# Reshaping a minibinder against a Knr4/Smi1-like protein

Our target is a Knr4/Smi1-like domain-containing protein from Paenibacillus pini: MSNQIVQEASNLIQRIKDRYPAFQGRKATIEDIHQLQEQLKVKLPSWYLELYCSVPLIDAEFYFQEYEAEGDYDGKSCVMIGDIQSILDEGTNFAPGMFLKKEEFIYFATCSHGSGDPIFLNLNSLDEPSVYRVYHDDISMVKVSEKLSEFLNNAIP

The starting binder has 78 residues: SDDYFDSAAAELRSEERREAFLEELYRRYEEFEERMERELAGLEGREREDAAFELRVKRLQDSYRYFQESLSEEEAAQ

The site centres on a greasy patch formed by the target's Pro96, Met98, Phe99, Leu100, Phe105, Ile139 and Met141, with Lys101 and Glu104 alongside. The binder covers it mainly with helices 1 and 3.

Every structure and binding verdict here comes from computation, not experiment. We compare each design with the parent, the best one so far, and all swaps are in the binder.

## Arg56 to Leu and Val57 to Ile

These helix 3 swaps are predicted to impair binding severely. In the parent, Arg56 forms a salt bridge with target Glu104 and Val57 touches target Met141. The variant cannot be placed reliably, so the lost charge is only a suspect.

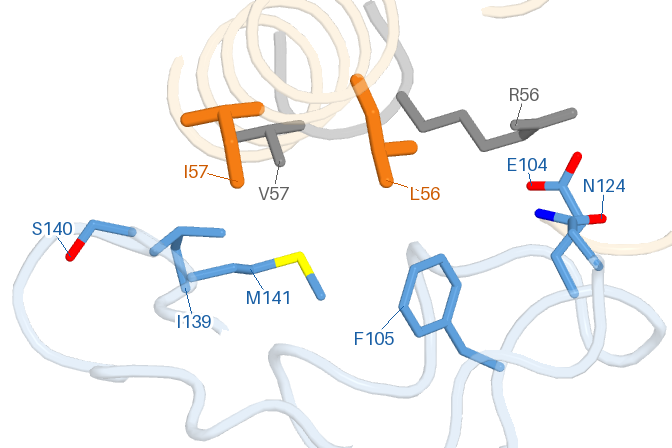
Arg56 to Leu and Val57 to Ile near target Glu104, Phe105 and Met141, with old side chains gray, new ones orange and target residues blue. These views use one predicted model apiece and draw its polar contacts as dashes; the text follows the consensus of the predictions, so the two can differ.

## Leu25 to Tyr and Ser63 to Ile

This design is far inferior by the score. Leu25 in helix 2 and Ser63 in helix 3 both rest against target Phe99. With no dependable model of the new complex, we cannot apportion blame.

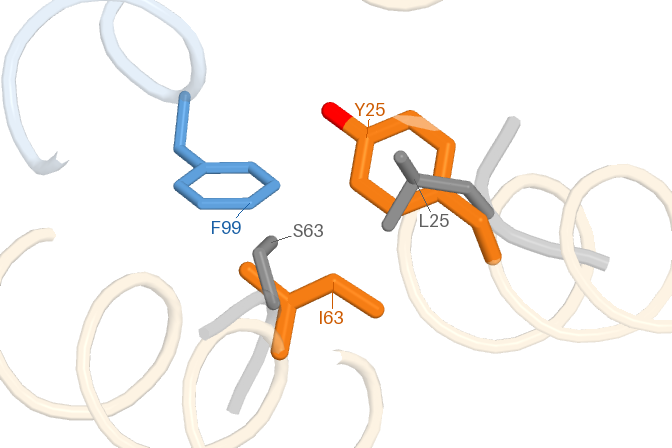
Leu25 to Tyr and Ser63 to Ile beside target Phe99.

## Leu60 to Trp

The modelled interface deteriorates sharply. From helix 3, Leu60 nestles among the target's Pro96, Phe99, Leu100, Ile139 and Met141. Tryptophan reaches target Val134 but loses Phe99 and Met141, suggesting that its broad, rigid ring fits this hollow poorly.

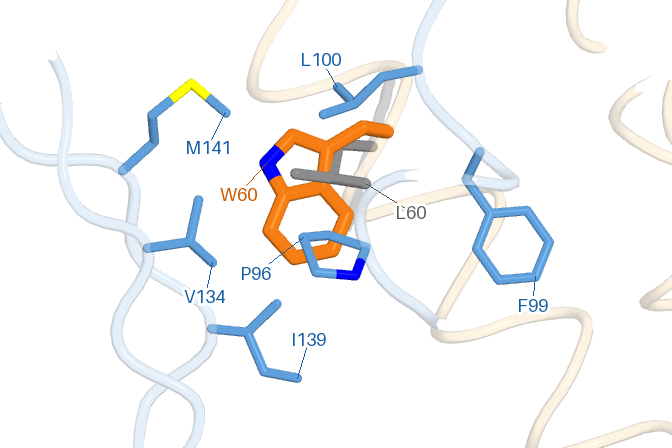
Leu60 to Trp among target Pro96, Phe99, Val134 and Met141.

## Arg59 to His and Leu60 to Met

Together, these helix 3 swaps are predicted to be very harmful. The shorter, mostly neutral histidine gives up the salt bridge to target Glu104, while methionine loses target Pro96. Either could matter.

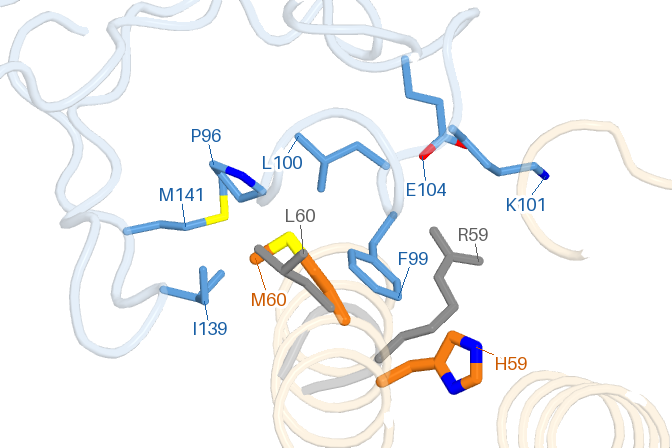
Arg59 to His and Leu60 to Met near target Pro96 and Glu104.

## Phe53 to Tyr

One added hydroxyl is predicted to impair binding greatly. Phe53, in helix 3, sits against the target's Phe105, Tyr132 and Met141. Burying a polar group there may be costly, though the variant's placement is too uncertain to confirm it.

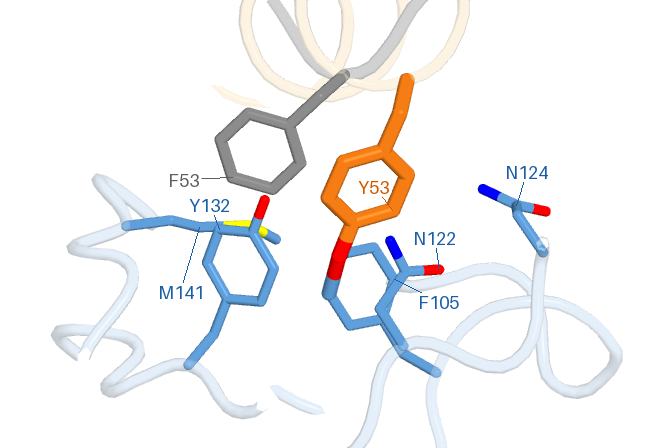
Phe53 to Tyr near target Phe105, Tyr132 and Met141.

## Phe5 to Tyr

This helix 1 swap is inferior by the score. Either ring meets target Phe99, but the binder's Leu25 now loses that residue, and its Tyr29 stops hydrogen bonding to the Phe99 backbone. The hydroxyl may unsettle its neighbours.

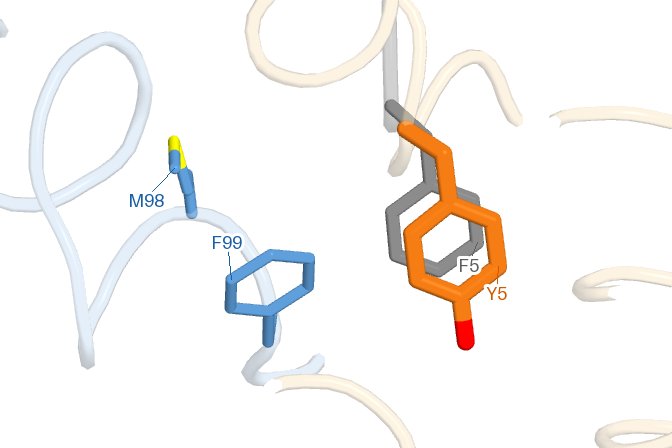
Phe5 to Tyr beside target Met98 and Phe99.

## Ser7 to Tyr

The modelled interface deteriorates. Ser7, in helix 1, hydrogen bonds to the target's Asn93 and Thr92 backbone. Tyrosine instead leans on Thr92 and reaches the backbone of target Gln39, apparently a poor exchange for serine's short-range bonds.

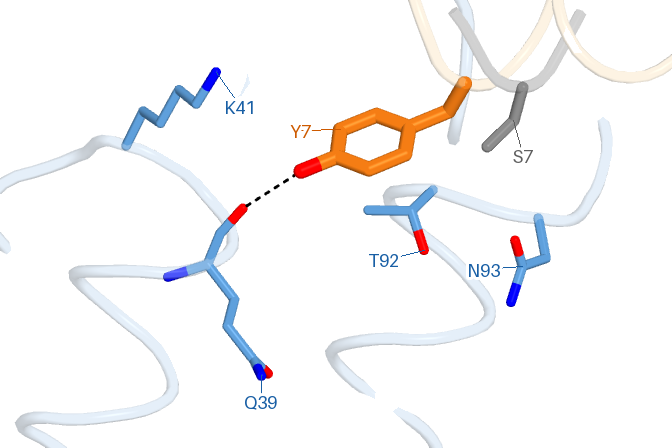
Ser7 to Tyr near target Gln39, Thr92 and Asn93.

## Tyr29 to Phe and Glu49 to Asp

This pair is predicted to be harmless, but brings no gain and is not kept. In helix 2, Phe29 still touches target Lys101 but cannot hydrogen bond to the target's Phe99 backbone. In helix 3, the shorter Asp49 lets go of target Ser125. Both lost contacts look dispensable.

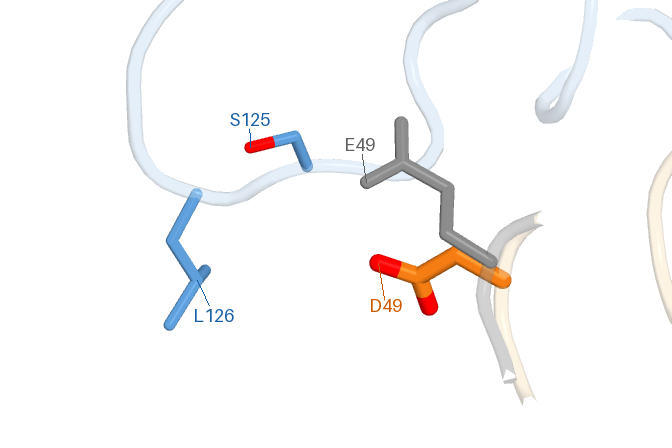
Glu49 to Asp near target Ser125 and Leu126.

## Phe5 to Trp

By the score, this design is far inferior. Tryptophan still meets target Phe99, but the binder shifts: its Ser7 loses its hydrogen bonds and its Ala8 leaves target Met98. Position 5 seems to have little room beyond a phenyl ring.

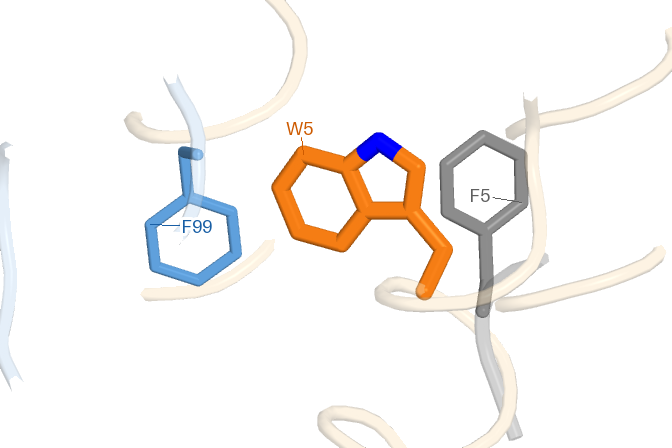
Phe5 to Trp beside target Phe99, with the old binder laid onto the new pose.

## Arg56 to Lys

This swap is predicted to improve binding, and the design becomes the parent. Like arginine, lysine lies against target Glu104 and Phe105 and forms the Glu104 salt bridge. Its slimmer tip may fit better, but those unchanged contacts do not explain the gain.

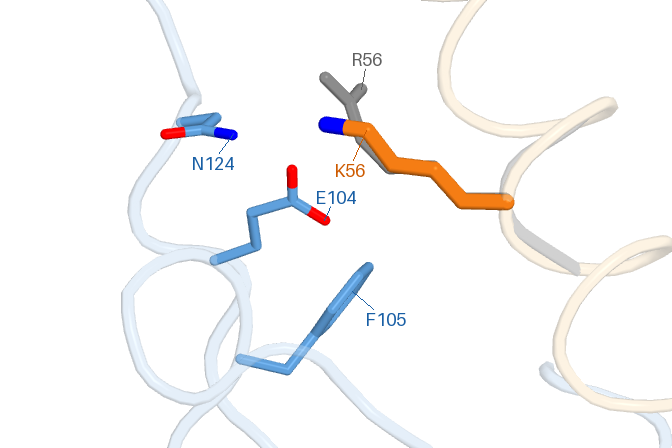
Arg56 to Lys beside target Glu104 and Phe105.

## Tyr4 to Thr

The modelled interface improves, so we carry Thr4 forward with Lys56. In the binder's opening loop, Tyr4 lies against target Lys101, whereas threonine only grazes target Met98. Less contact does better here, for no obvious reason.

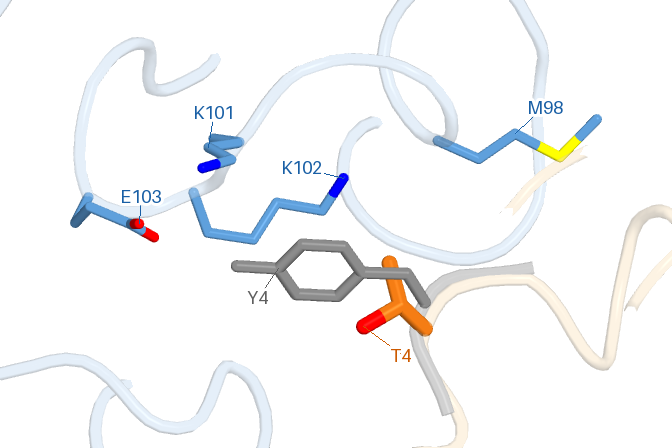
Tyr4 to Thr near target Met98 and Lys101.

## Arg46 to Glu and Lys56 to Glu

Reversing these helix 3 charges is predicted to be very harmful. Arg46 pairs with target Glu146, and Lys56 with target Glu104. No convincing pose emerges, but acids facing acids would plausibly repel.

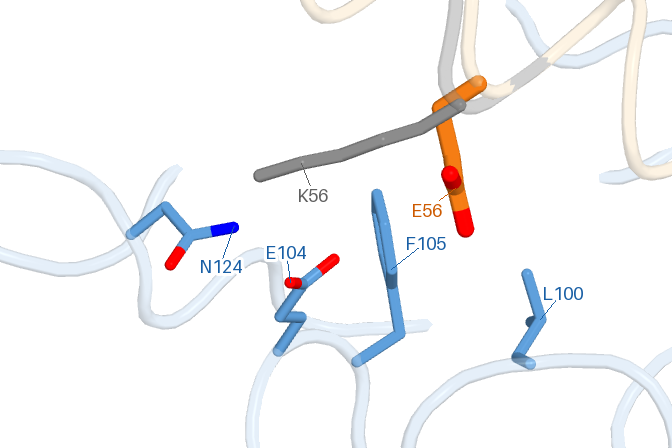
Lys56 to Glu near target Glu104 and Phe105.

## Ser63 to Phe

The modelled interface deteriorates badly. Phenylalanine touches target Phe99, as serine does, but the binder's Tyr29 loses its backbone hydrogen bond there and its Glu33 loses a salt bridge to target Lys101. In this parent, the ring may displace helix 2.

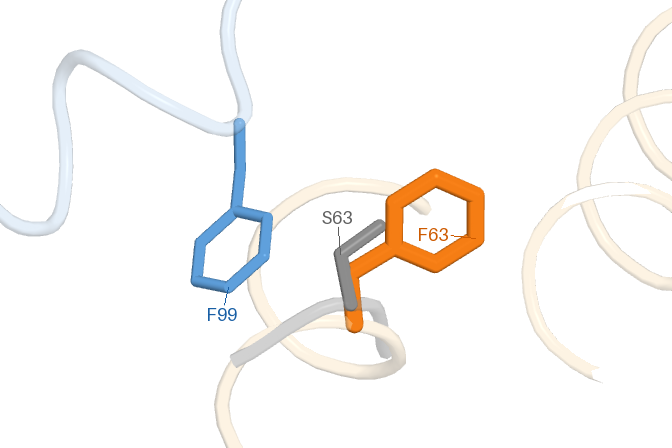
Ser63 to Phe beside target Phe99.

## Phe5 to Tyr, with Thr4 and Lys56 present

The swap is predicted to impair binding on this parent too. The ring stays on target Phe99, while the binder's Leu25 and Tyr29 again lose their hold there, supporting the idea of disturbed neighbours.

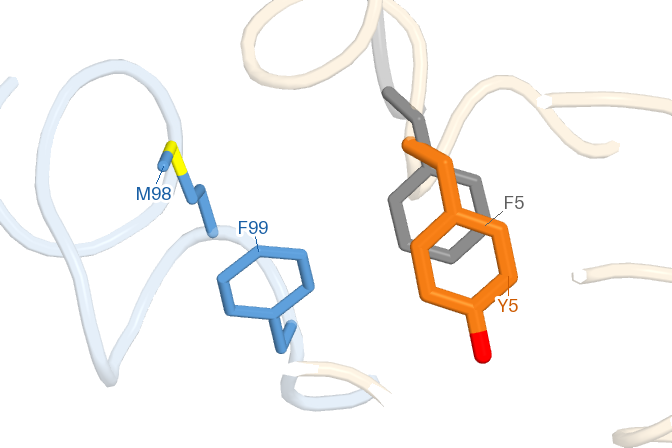
Phe5 to Tyr near target Met98 and Phe99.

## Ser7 to Tyr and Leu60 to Thr

This combination is far inferior by the score. Tyr7 again reaches target Gln39, while the small, polar Thr60 loses the target's Pro96, Phe99 and Met141. Tyr7 alone cost less on an earlier parent, so an underfilled hollow probably adds to the damage.

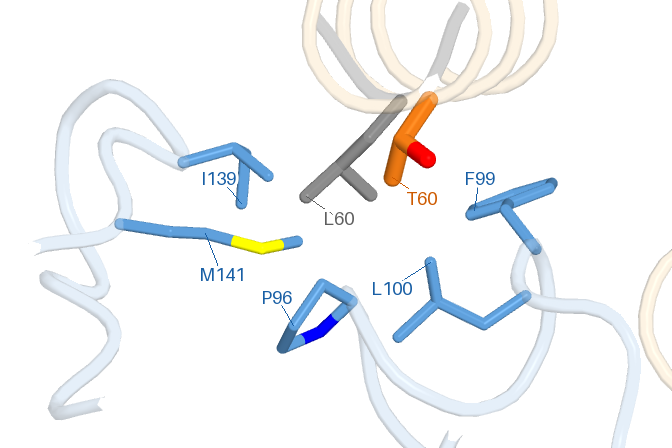
Leu60 to Thr among target Pro96, Phe99, Ile139 and Met141.

## Glu11 to Tyr and Ser63 to Phe

This design is superior by the score, and both swaps enter the parent. Glu11, in helix 1, has no lasting target contact. Tyrosine lays its ring on target Met98 and hydrogen bonds to the backbone of target Asn93, using both sides of its chemistry. Phe63 touches target Phe99.

Recall that Phe63 alone fared far worse on the same parent. Tyr11 therefore makes the difference, perhaps by anchoring helix 1, although we never see it without Phe63.

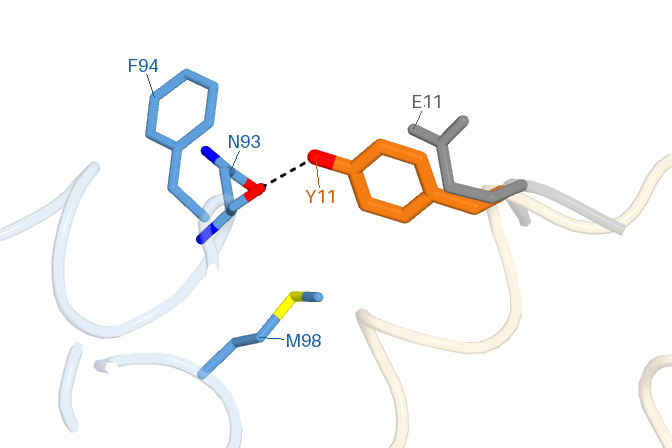
Glu11 to Tyr near target Asn93, Phe94 and Met98.

## Arg46 to Tyr and Phe53 to Tyr

These swaps are predicted to impair binding heavily. Arg46 now only brushes target Leu126 and Glu146, while Phe53 still sits against target Phe105, Tyr132 and Met141. The variant has no trustworthy pose, as with Tyr53 alone, making that hydroxyl the likelier cause.

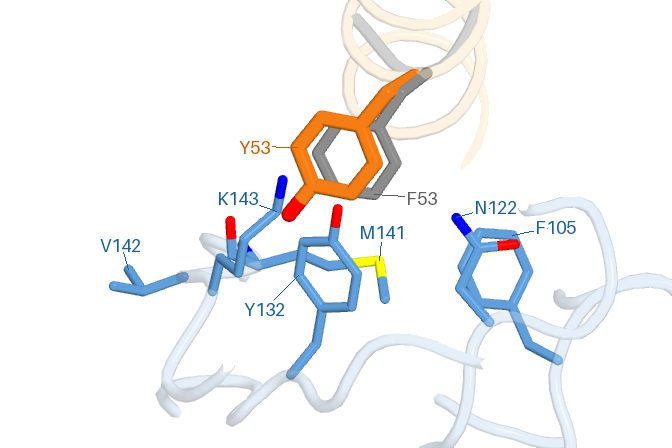
Phe53 to Tyr near target Phe105, Tyr132 and Met141, with the variant laid onto the earlier design's pose.

## Phe5 to Tyr and Tyr64 to Ile

The pair is predicted to be harmful. In helix 3, Ile64 keeps tyrosine's contacts with target Ala95 and Ile139 and adds Pro96 and Phe99. Tyr5 stays on target Phe99, but its earlier showing could account for the decline, leaving isoleucine's own effect unknown.

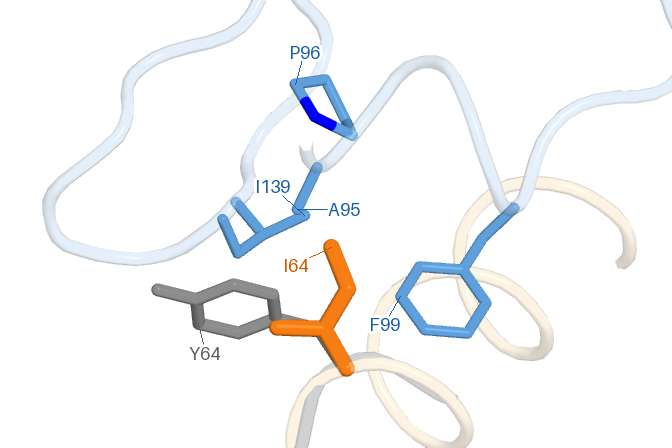
Tyr64 to Ile near target Ala95, Pro96, Phe99 and Ile139.

## Phe63 to Met

The score is essentially unchanged, and the parent keeps Phe63. Methionine also rests on target Phe99, so with Tyr11 present, an aromatic ring seems unnecessary here.

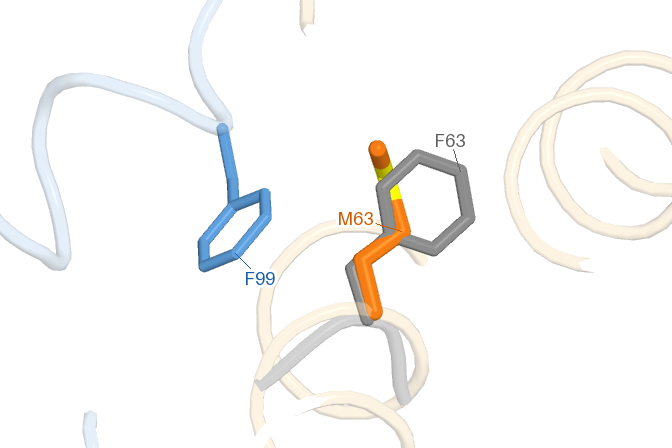
Phe63 to Met beside target Phe99.

## The resulting design

The best design carries Tyr4 to Thr, Glu11 to Tyr, Arg56 to Lys and Ser63 to Phe. It is far superior to the start by the score, and its interface is confidently predicted.

Its sequence is: SDDTFDSAAAYLRSEERREAFLEELYRRYEEFEERMERELAGLEGREREDAAFELKVKRLQDFYRYFQESLSEEEAAQ

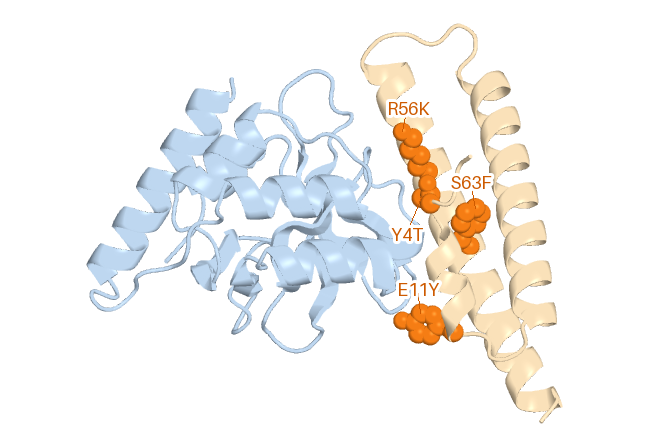
The final complex, with the target pale blue, the binder pale orange and side chains that differ from the start as orange spheres.

## What this target wants

The predictions favor a closely fitted hydrophobic centre. Binder Leu60 fills the hollow between target Pro96, Phe99 and Met141, and Phe53 covers target Phe105 and Tyr132. Binder Phe5, Ala8, Phe63 and Phe67 surround target Phe99.

Around that centre, they favor positive charge facing target Glu104, from Lys56 and Arg59. Along helix 1, they prefer serine to tyrosine at position 7, and a tyrosine at 11 that can both cover target Met98 and bond to the nearby backbone. Threonine beats tyrosine at loop position 4.

The models argue against hydroxyls on Phe5 or Phe53 and tryptophan at 5 or 60. Designs that remove the positive charge at 56 or 59 also fare badly, though always alongside another swap. Position 63 depends on context: phenylalanine is predicted to be very harmful without Tyr11, while with it, phenylalanine and methionine serve about equally well.